# Substitutions in a minibinder against a Mesorhizobium DUF982 protein

The target was a DUF982 domain-containing protein from Mesorhizobium, and the sequence used may represent a single domain of it.

Target sequence: MLDQPIRSQNEAFYPNDLKTLRLAFDALCAEFCVLPDTADAQGIAAELIRLFQTGMASGDMLMMAVRARWQNEWKIAG

The site combined a helical face with nearby loops. Target Leu18, Leu21, Phe25, Ala45, Ala46 and Ile49 formed a nonpolar surface, bordered by Lys19, Arg22 and Gln42. The target segment from Glu11 to Asn16 and a loop carrying Pro36 and Asp37 extended the site.

The starting design was a minibinder of 74 residues: MRRPVRRIRRILREDPSLAYLAIYMADMSDEEVVEFMARLGGPPEGYEPENEEEREILRLIRIFMSLVAEARAA

The predicted pose of the binder on its target:
């Protein structure tokens, strides 16, 4: 009998999940002042999708993780 | 296949609730789009949407899975 660990991956995109990702995308673009048809917007969408597929389904967590990466990439002088 | 992928991109671009996926895929090749959409999966058979918005999104997901199968059947 195989003794497999519990998987924490989201292999299916339920309608609610697609809605969560859209809301996070829209909010982050507005927060960062990024237009939807830009390379920066594409990067935000890609990171949200990557995080979701690793098991992160909470909109708050998704936004927090993307913010942290965005701030680190910019190295904002405060 | 190019025609099924073109339909996928068009549907995504025209639906405000899914347009961010079109943005994500803008630089992908047709083969990359098919691979992503195939890995995306969908809700299990018999899934009951809770409202009209979920019902519409579920309908689109099923169309995407059919188009992916068409593109891969070559």
């Amino acid at each position: 009998m195989l003794d497999q660990p519990i998987r924490s991956q989201n292999e299916a995109f339920y309608p609610n999940d697609l809605k969560t990702l859209r809301l996070a995308f829209d909010a982050l673009c507005a927060e960062f002042c990024v237009l939807p048809d830009t390379a920066d917007a594409q990067g935000i969408a890609a990171e949200l999708i990557r995080l979701f597929q690793t098991g992160m389904a909470s909109g708050d967590m998704l936004m927090m993780a993307v913010r942290a990466r965005w701030q680190n990439e910019w190295k904002i002088a405060g | 296949m190019r025609r099924p992928v073109r339909r996928i991109r068009r549907i995504l671009r025209e639906d405000p609730s899914l347009a961010y996926l079109a943005i994500y895929m803008a630089d992908m090749s047709d083969e990359e789009v098919v691979e992503f959409m195939a890995r995306l999966g969908g809700p299990p058979e018999g899934y009951e949407p809770e409202n009209e918005e979920e019902r519409e999104i579920l309908r689109l997901i099923r169309i995407f899975m059919s188009l992916v199968a068409e593109a891969r059947a070559a």

All structures and changes in binding described here were computational predictions, not experimental observations. Each mutant was compared with the reference, meaning the best design up to that point. Substitutions were always in the binder, and target residues are labelled as such.

## Helix 2 and the loop after helix 3

The first mutant carried arginine in place of Tyr20 and phenylalanine in place of Pro43. Tyr20, in helix 2, lay against target Leu21, Arg22 and Phe25 and hydrogen-bonded to the backbone of target Leu18, while the loop residue Pro43 rested on target Tyr14. The pair was predicted to be strongly deleterious, and no reliable complex could be modelled. A charge probably suited the largely nonpolar surroundings of Tyr20 poorly, although the two effects could not be separated.

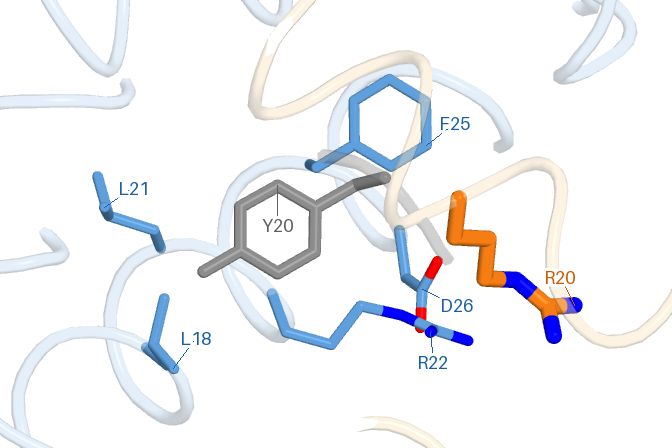
Arginine (orange) in place of Tyr20 (gray), with target Leu18, Leu21, Arg22, Phe25 and Asp26 in blue. These views use one predicted model apiece and draw its polar contacts as dashes; only those that persist from model to model count as bonds in the text.

Proline in place of Gly42 altered a loop residue that only grazed target Ala12 and Phe13. This was predicted to be beneficial, and the mutant became the reference. Pro42 made no lasting contact itself, but binder Arg39 gained a backbone-to-backbone hydrogen bond with target Phe13, and binder Tyr47 gained hydrogen bonds to the backbone and side chain of target Asn16. Binder Glu53 lost its salt bridge to target Lys19, and binder Ile61 its contact with target Leu18. Proline restricts backbone motion, so it may have held the loop in a shape that positioned its neighbours better.

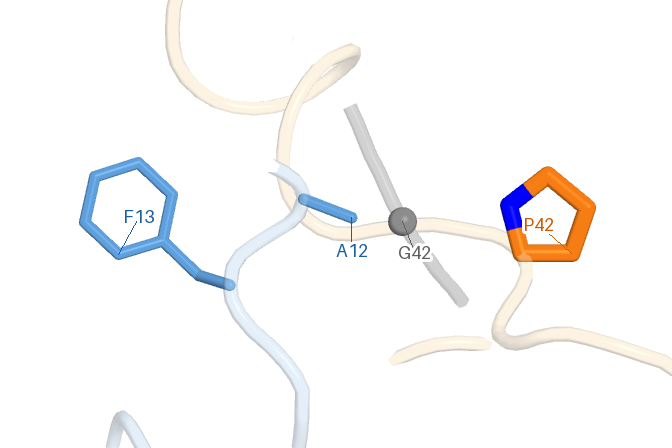
Proline in place of Gly42, beside target Ala12 and Phe13.

The next mutant had arginine in place of Ala19, a helix 2 residue with no stable target contact. The substitution was predicted to be helpful and was carried forward with Pro42. Arg19 formed a salt bridge with target Asp37, and binder Glu54 came to rest against target Lys19. The long, positive side chain apparently reached an acidic partner that alanine could not.

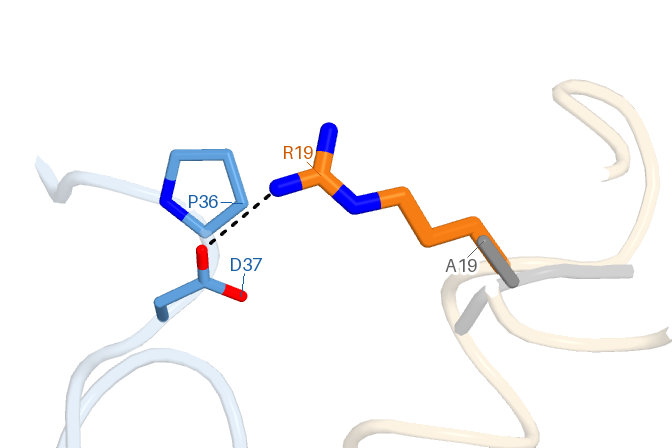
Arginine in place of Ala19, with target Pro36 and Asp37.

Methionine in place of Tyr24 changed the helix 2 side chain that covered target Ala45, Ala46 and Ile49. It was predicted to be very harmful. Met24 touched the same residues, so its own contacts did not explain the loss. Elsewhere, binder Phe36 left target Phe13, and binder Tyr47 lost its bond to the backbone of target Asn16. Binder Leu40 traded contact with target Leu18 for a backbone bond to target Phe13, while binder Ile61 regained target Leu18. A slim, flexible chain may have supported the interface less well than a broad ring.

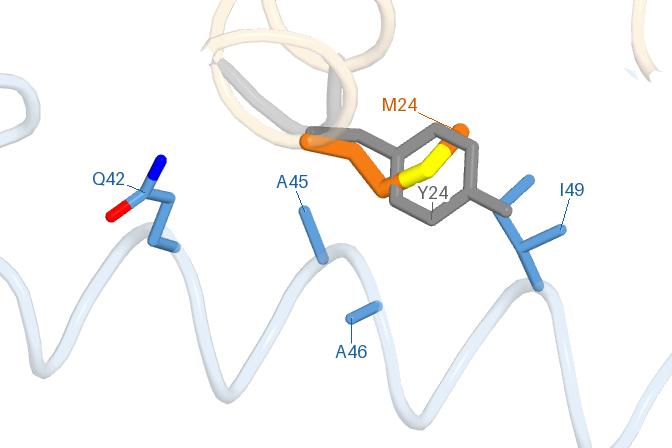
Methionine in place of Tyr24, with target Gln42, Ala45, Ala46 and Ile49.

## Helices 2 and 3

Phenylalanine in place of Tyr20 was combined with tyrosine in place of Leu40. Tyr20 was bonded to the backbone of target Leu18, and Leu40, in helix 3, touched target Phe13 and Leu18. The combination was predicted to be deleterious. Phe20 kept the ring contacts but lacked the hydrogen bond, and Tyr40 left target Leu18 to lie against target Glu11, Ala12, Phe13 and Gln53. Binder Tyr47 also lost its bonds to target Asn16, and binder Glu54 its contact with target Lys19. The missing hydroxyl, the added bulk at position 40, or both could have been responsible.

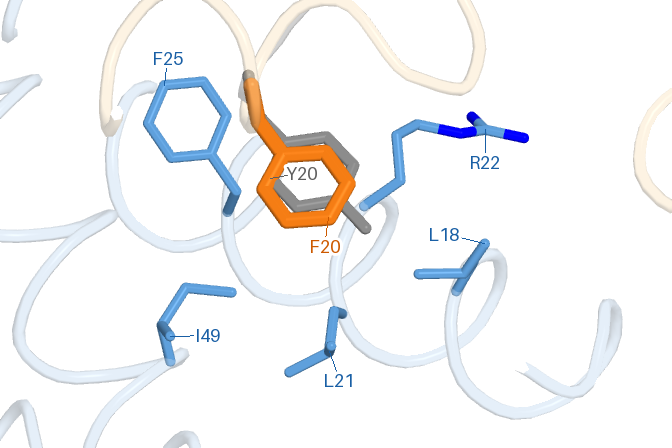
Phenylalanine in place of Tyr20, among target Leu18, Leu21, Arg22, Phe25 and Ile49.

Another mutant had arginine in place of Tyr20 and methionine in place of Tyr24, exchanging the rings that lay on target Phe25 and Ile49, respectively. The predicted effect was severely harmful, and the binder had no well-defined placement. Met24 had been very costly alone, so the share due to Arg20 was unknown.

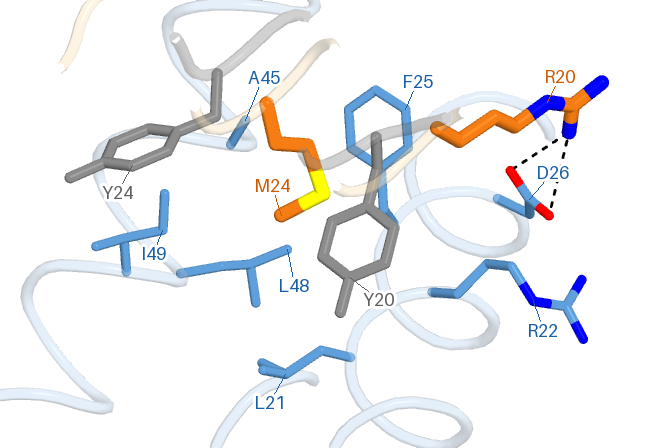
Arginine in place of Tyr20 and methionine in place of Tyr24, near target Leu21, Arg22, Phe25, Ala45 and Ile49.

Glutamine in place of Arg39 changed a helix 3 residue whose backbone was bonded to that of target Phe13. This was predicted to be neutral, and the reference was kept. Gln39 preserved the bond, leaned on target Phe13 and added a hydrogen bond to target Gln53, without net benefit. The tolerance plausibly arose because a backbone bond does not require a particular side chain.

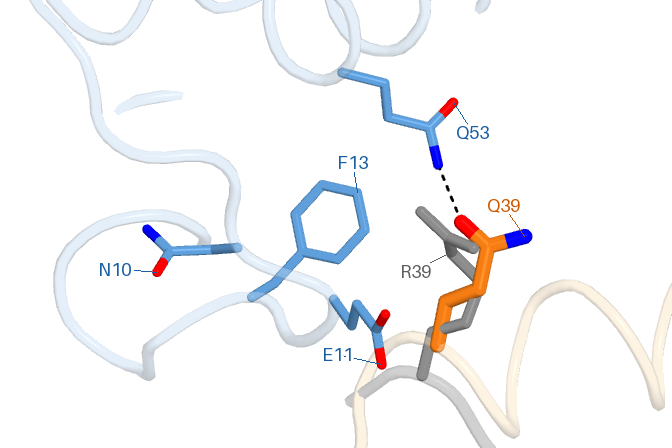
Glutamine in place of Arg39, with target Asn10, Glu11, Phe13 and Gln53.

## Helix 4 and the target's helical face

Isoleucine in place of Tyr24 was paired with tyrosine in place of Glu54. Tyr24 covered target Ala45, Ala46 and Ile49, whereas Glu54, in helix 4, met target Pro15, Asn16 and Lys19. Together they were predicted to be highly deleterious. No dependable bound structure emerged, so the contacts could not show which substitution was at fault.

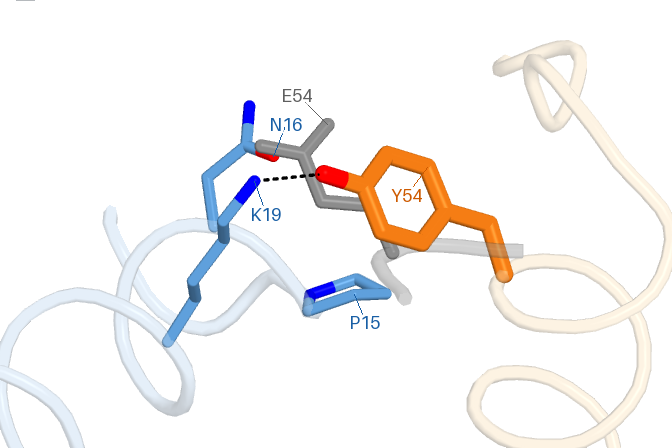
Tyrosine in place of Glu54, with target Pro15, Asn16 and Lys19.

Methionine in place of Tyr24 was next joined by alanine in place of Val34. Unlike Tyr24, on its patch around target Ile49, Val34 in helix 3 had no persistent target contact. This mutant was predicted to be very harmful and gave no trustworthy complex. Met24 probably accounted for much of the loss, which Ala34 did not offset.

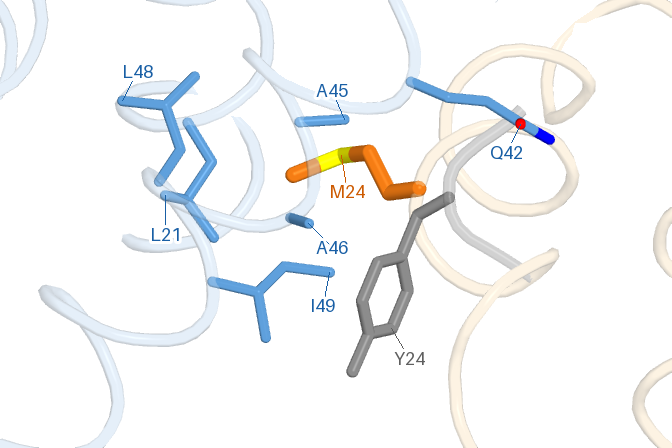
Methionine in place of Tyr24, near target Leu21, Gln42, Ala45, Ala46, Leu48 and Ile49.

Aspartate in place of Glu54 and valine in place of Leu58 shortened two helix 4 side chains. Both original residues touched target Pro15, and Glu54 also reached target Asn16 and Lys19. The pair was predicted to be harmful. Asp54 stayed on target Pro15 and formed a salt bridge with target Lys19, but lost target Asn16, while Val58 only brushed target Pro15. Binder Tyr47 lost its bonds to target Asn16, and binder Leu40 exchanged contact with target Leu18 for a backbone bond to target Phe13. Looser packing seemed to outweigh the new charge pair.

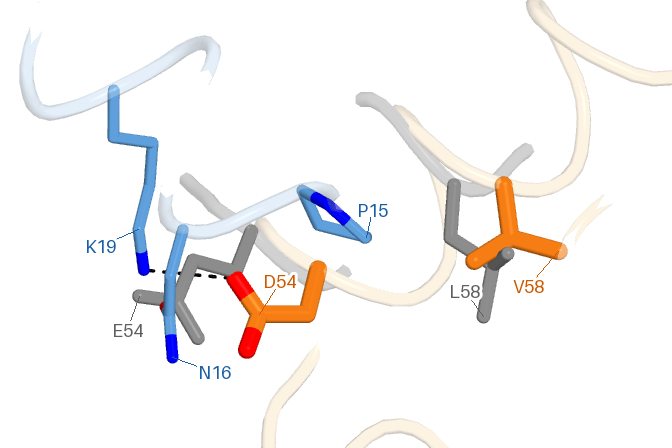
Aspartate in place of Glu54 and valine in place of Leu58, with target Pro15, Asn16 and Lys19.

Isoleucine in place of Tyr24, over target Ala45, Ala46 and Ile49, was then examined alone. It was predicted to be strongly deleterious, leaving the bound arrangement uncertain. Since neither isoleucine nor methionine could stand in for tyrosine, nonpolar character was apparently insufficient. The target's small alanines may present a shallow surface best covered by a flat ring.

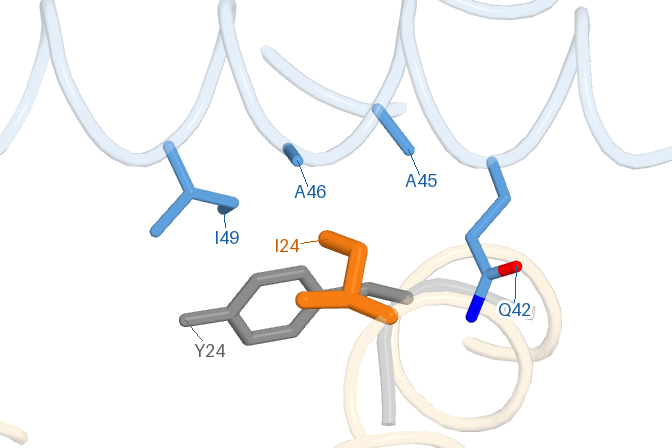
Isoleucine in place of Tyr24, with target Gln42, Ala45, Ala46 and Ile49.

Tryptophan in place of Glu53 replaced a helix 4 residue that lay along target Lys19 and formed a salt bridge with target Arg22. The predicted effect was deleterious. Trp53 contacted target Pro15 and Lys19, but the salt bridge was gone, as were the bonds from binder Tyr47 and the packing of binder Glu54 against target Asn16. This positively charged edge likely suited an acid better than a bulky ring.

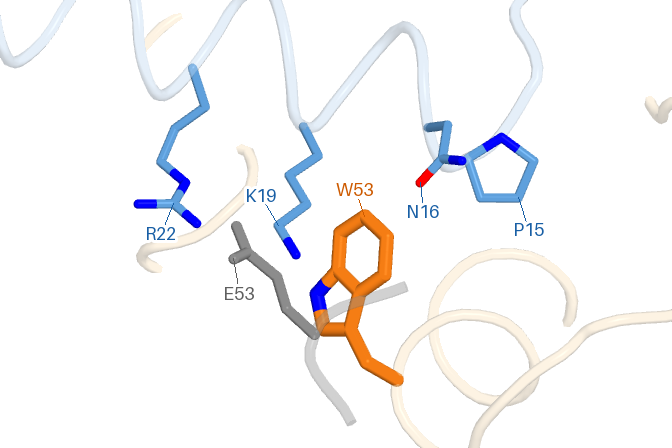
Tryptophan in place of Glu53, with target Pro15, Asn16, Lys19 and Arg22.

## Around the target's loops

Valine in place of binder Leu18 was combined with lysine in place of Arg39. The binder's Leu18, in a loop, touched the target's own Leu18, and Arg39 held the backbone bond to target Phe13. The mutant was predicted to be beneficial, and both substitutions entered the reference. Val18 made no sustained target contact, whereas Lys39 kept the bond and also lay against target Phe13. Gln39 had made that contact without benefit, so the contacts did not readily explain the gain, and neither substitution could be credited alone.

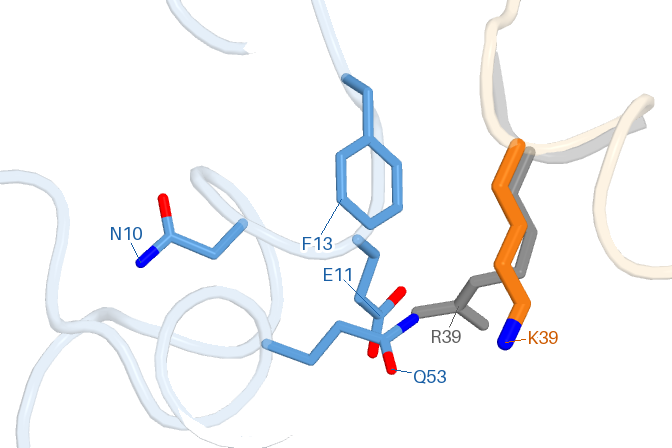
Lysine in place of Arg39, with target Asn10, Glu11, Phe13 and Gln53.

Alanine in place of Tyr20 came with methionine in place of Tyr24. These tyrosines had spanned target Leu21, Arg22, Phe25, Ala45, Ala46 and Ile49. Their replacement was predicted to be severely harmful, and no convincing complex was obtained. Removing both rings probably left much of the nonpolar face uncovered.

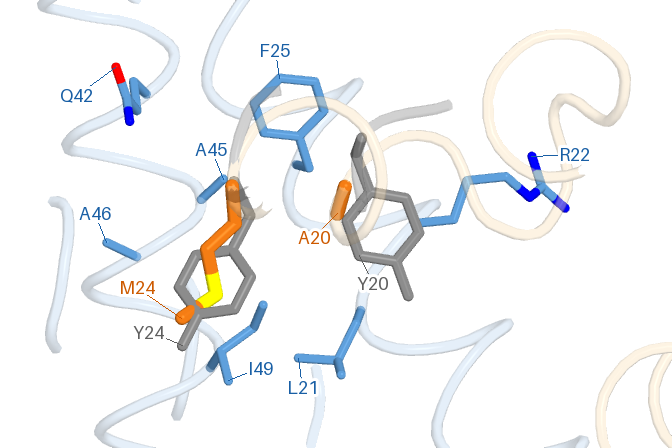
Alanine in place of Tyr20 and methionine in place of Tyr24, near target Leu21, Arg22, Phe25, Ala45, Ala46 and Ile49.

Glutamine in place of Ile23 was paired with phenylalanine in place of Leu40. Ile23, in helix 2, sat among target Phe25, Pro36, Ala41 and Gln42, and Leu40 touched target Phe13 and Leu18. The result was predicted to be highly deleterious. Phe40 kept the same partners, but Gln23 retained only target Gln42, to which its backbone hydrogen-bonded. Binder Tyr24 lost target Ala45, while binder Leu21 gained target Ile49. The pattern suggested that a polar residue fitted poorly at position 23, though a cost from Phe40 was not excluded.

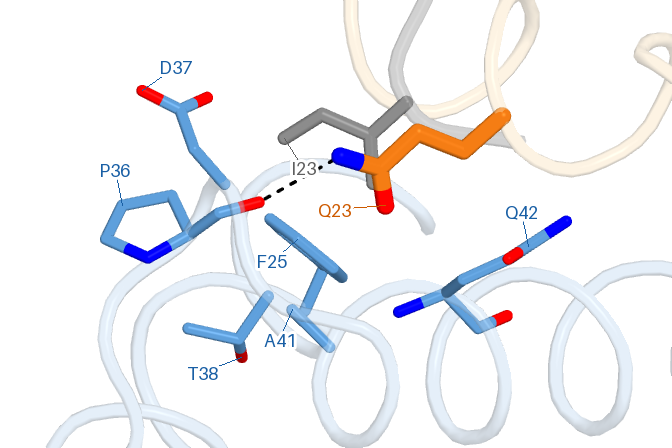
Glutamine in place of Ile23, near target Phe25, Pro36, Ala41 and Gln42.

Asparagine in place of Arg19 changed the residue paired with target Asp37. This was predicted to be harmful. Asn19 had no stable target contact, like the earlier alanine, supporting the inference that this position benefited from length and positive charge.

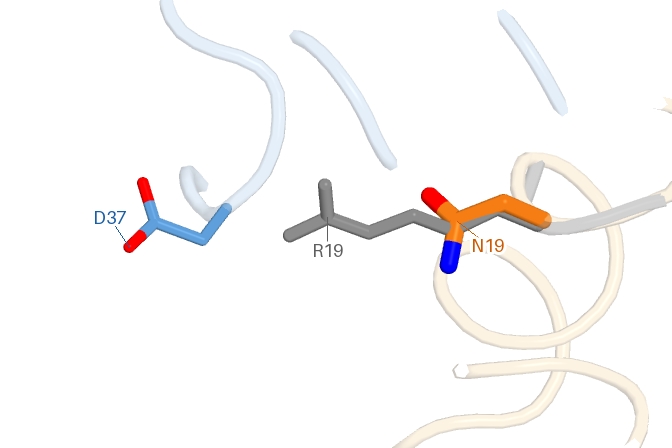
Asparagine in place of Arg19, with target Asp37.

## The whole interface

The best design carried valine in place of Leu18, arginine in place of Ala19, lysine in place of Arg39 and proline in place of Gly42. Together these were predicted to be strongly beneficial relative to the start, and the interface was modelled with confidence.

Final sequence: MRRPVRRIRRILREDPSVRYLAIYMADMSDEEVVEFMAKLGPPPEGYEPENEEEREILRLIRIFMSLVAEARAA

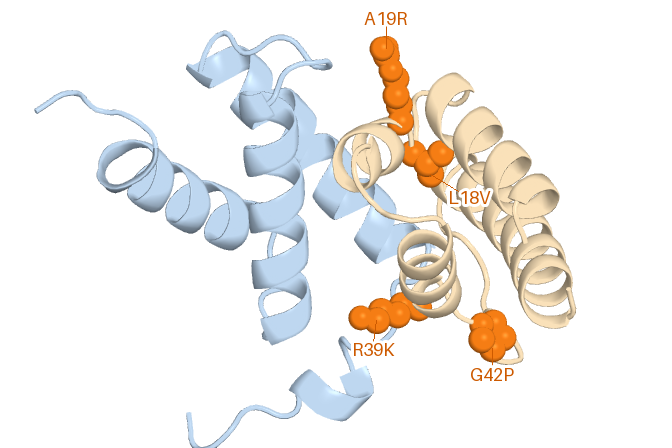
The final complex, with the target in pale blue, the binder in pale orange and side chains differing from the start as orange spheres.

The predictions favored a binder that covered the target's nonpolar face with helix 2. The evidence was clearest for tyrosine at binder position 24, where both methionine and isoleucine were very costly. Tyr20, with its ring and hydrogen-bonding hydroxyl, and the nonpolar Ile23 also appeared important, as did Leu40 in helix 3, although these were changed only in double mutants.

Around that core, the predictions favored complementary charges: arginine at binder position 19 for target Asp37, and glutamate at 53 for target Arg22. They also favored proline at 42 and keeping binder Tyr47 bonded to target Asn16, a link lost in several poorer mutants. Position 39 kept its backbone bond with arginine, glutamine or lysine, and lysine was preferred in combination with Val18. The changes to avoid, on these predictions, were removing the helix 2 rings, making position 23 polar while enlarging position 40, placing tryptophan at 53, and shortening Glu54 and Leu58 together.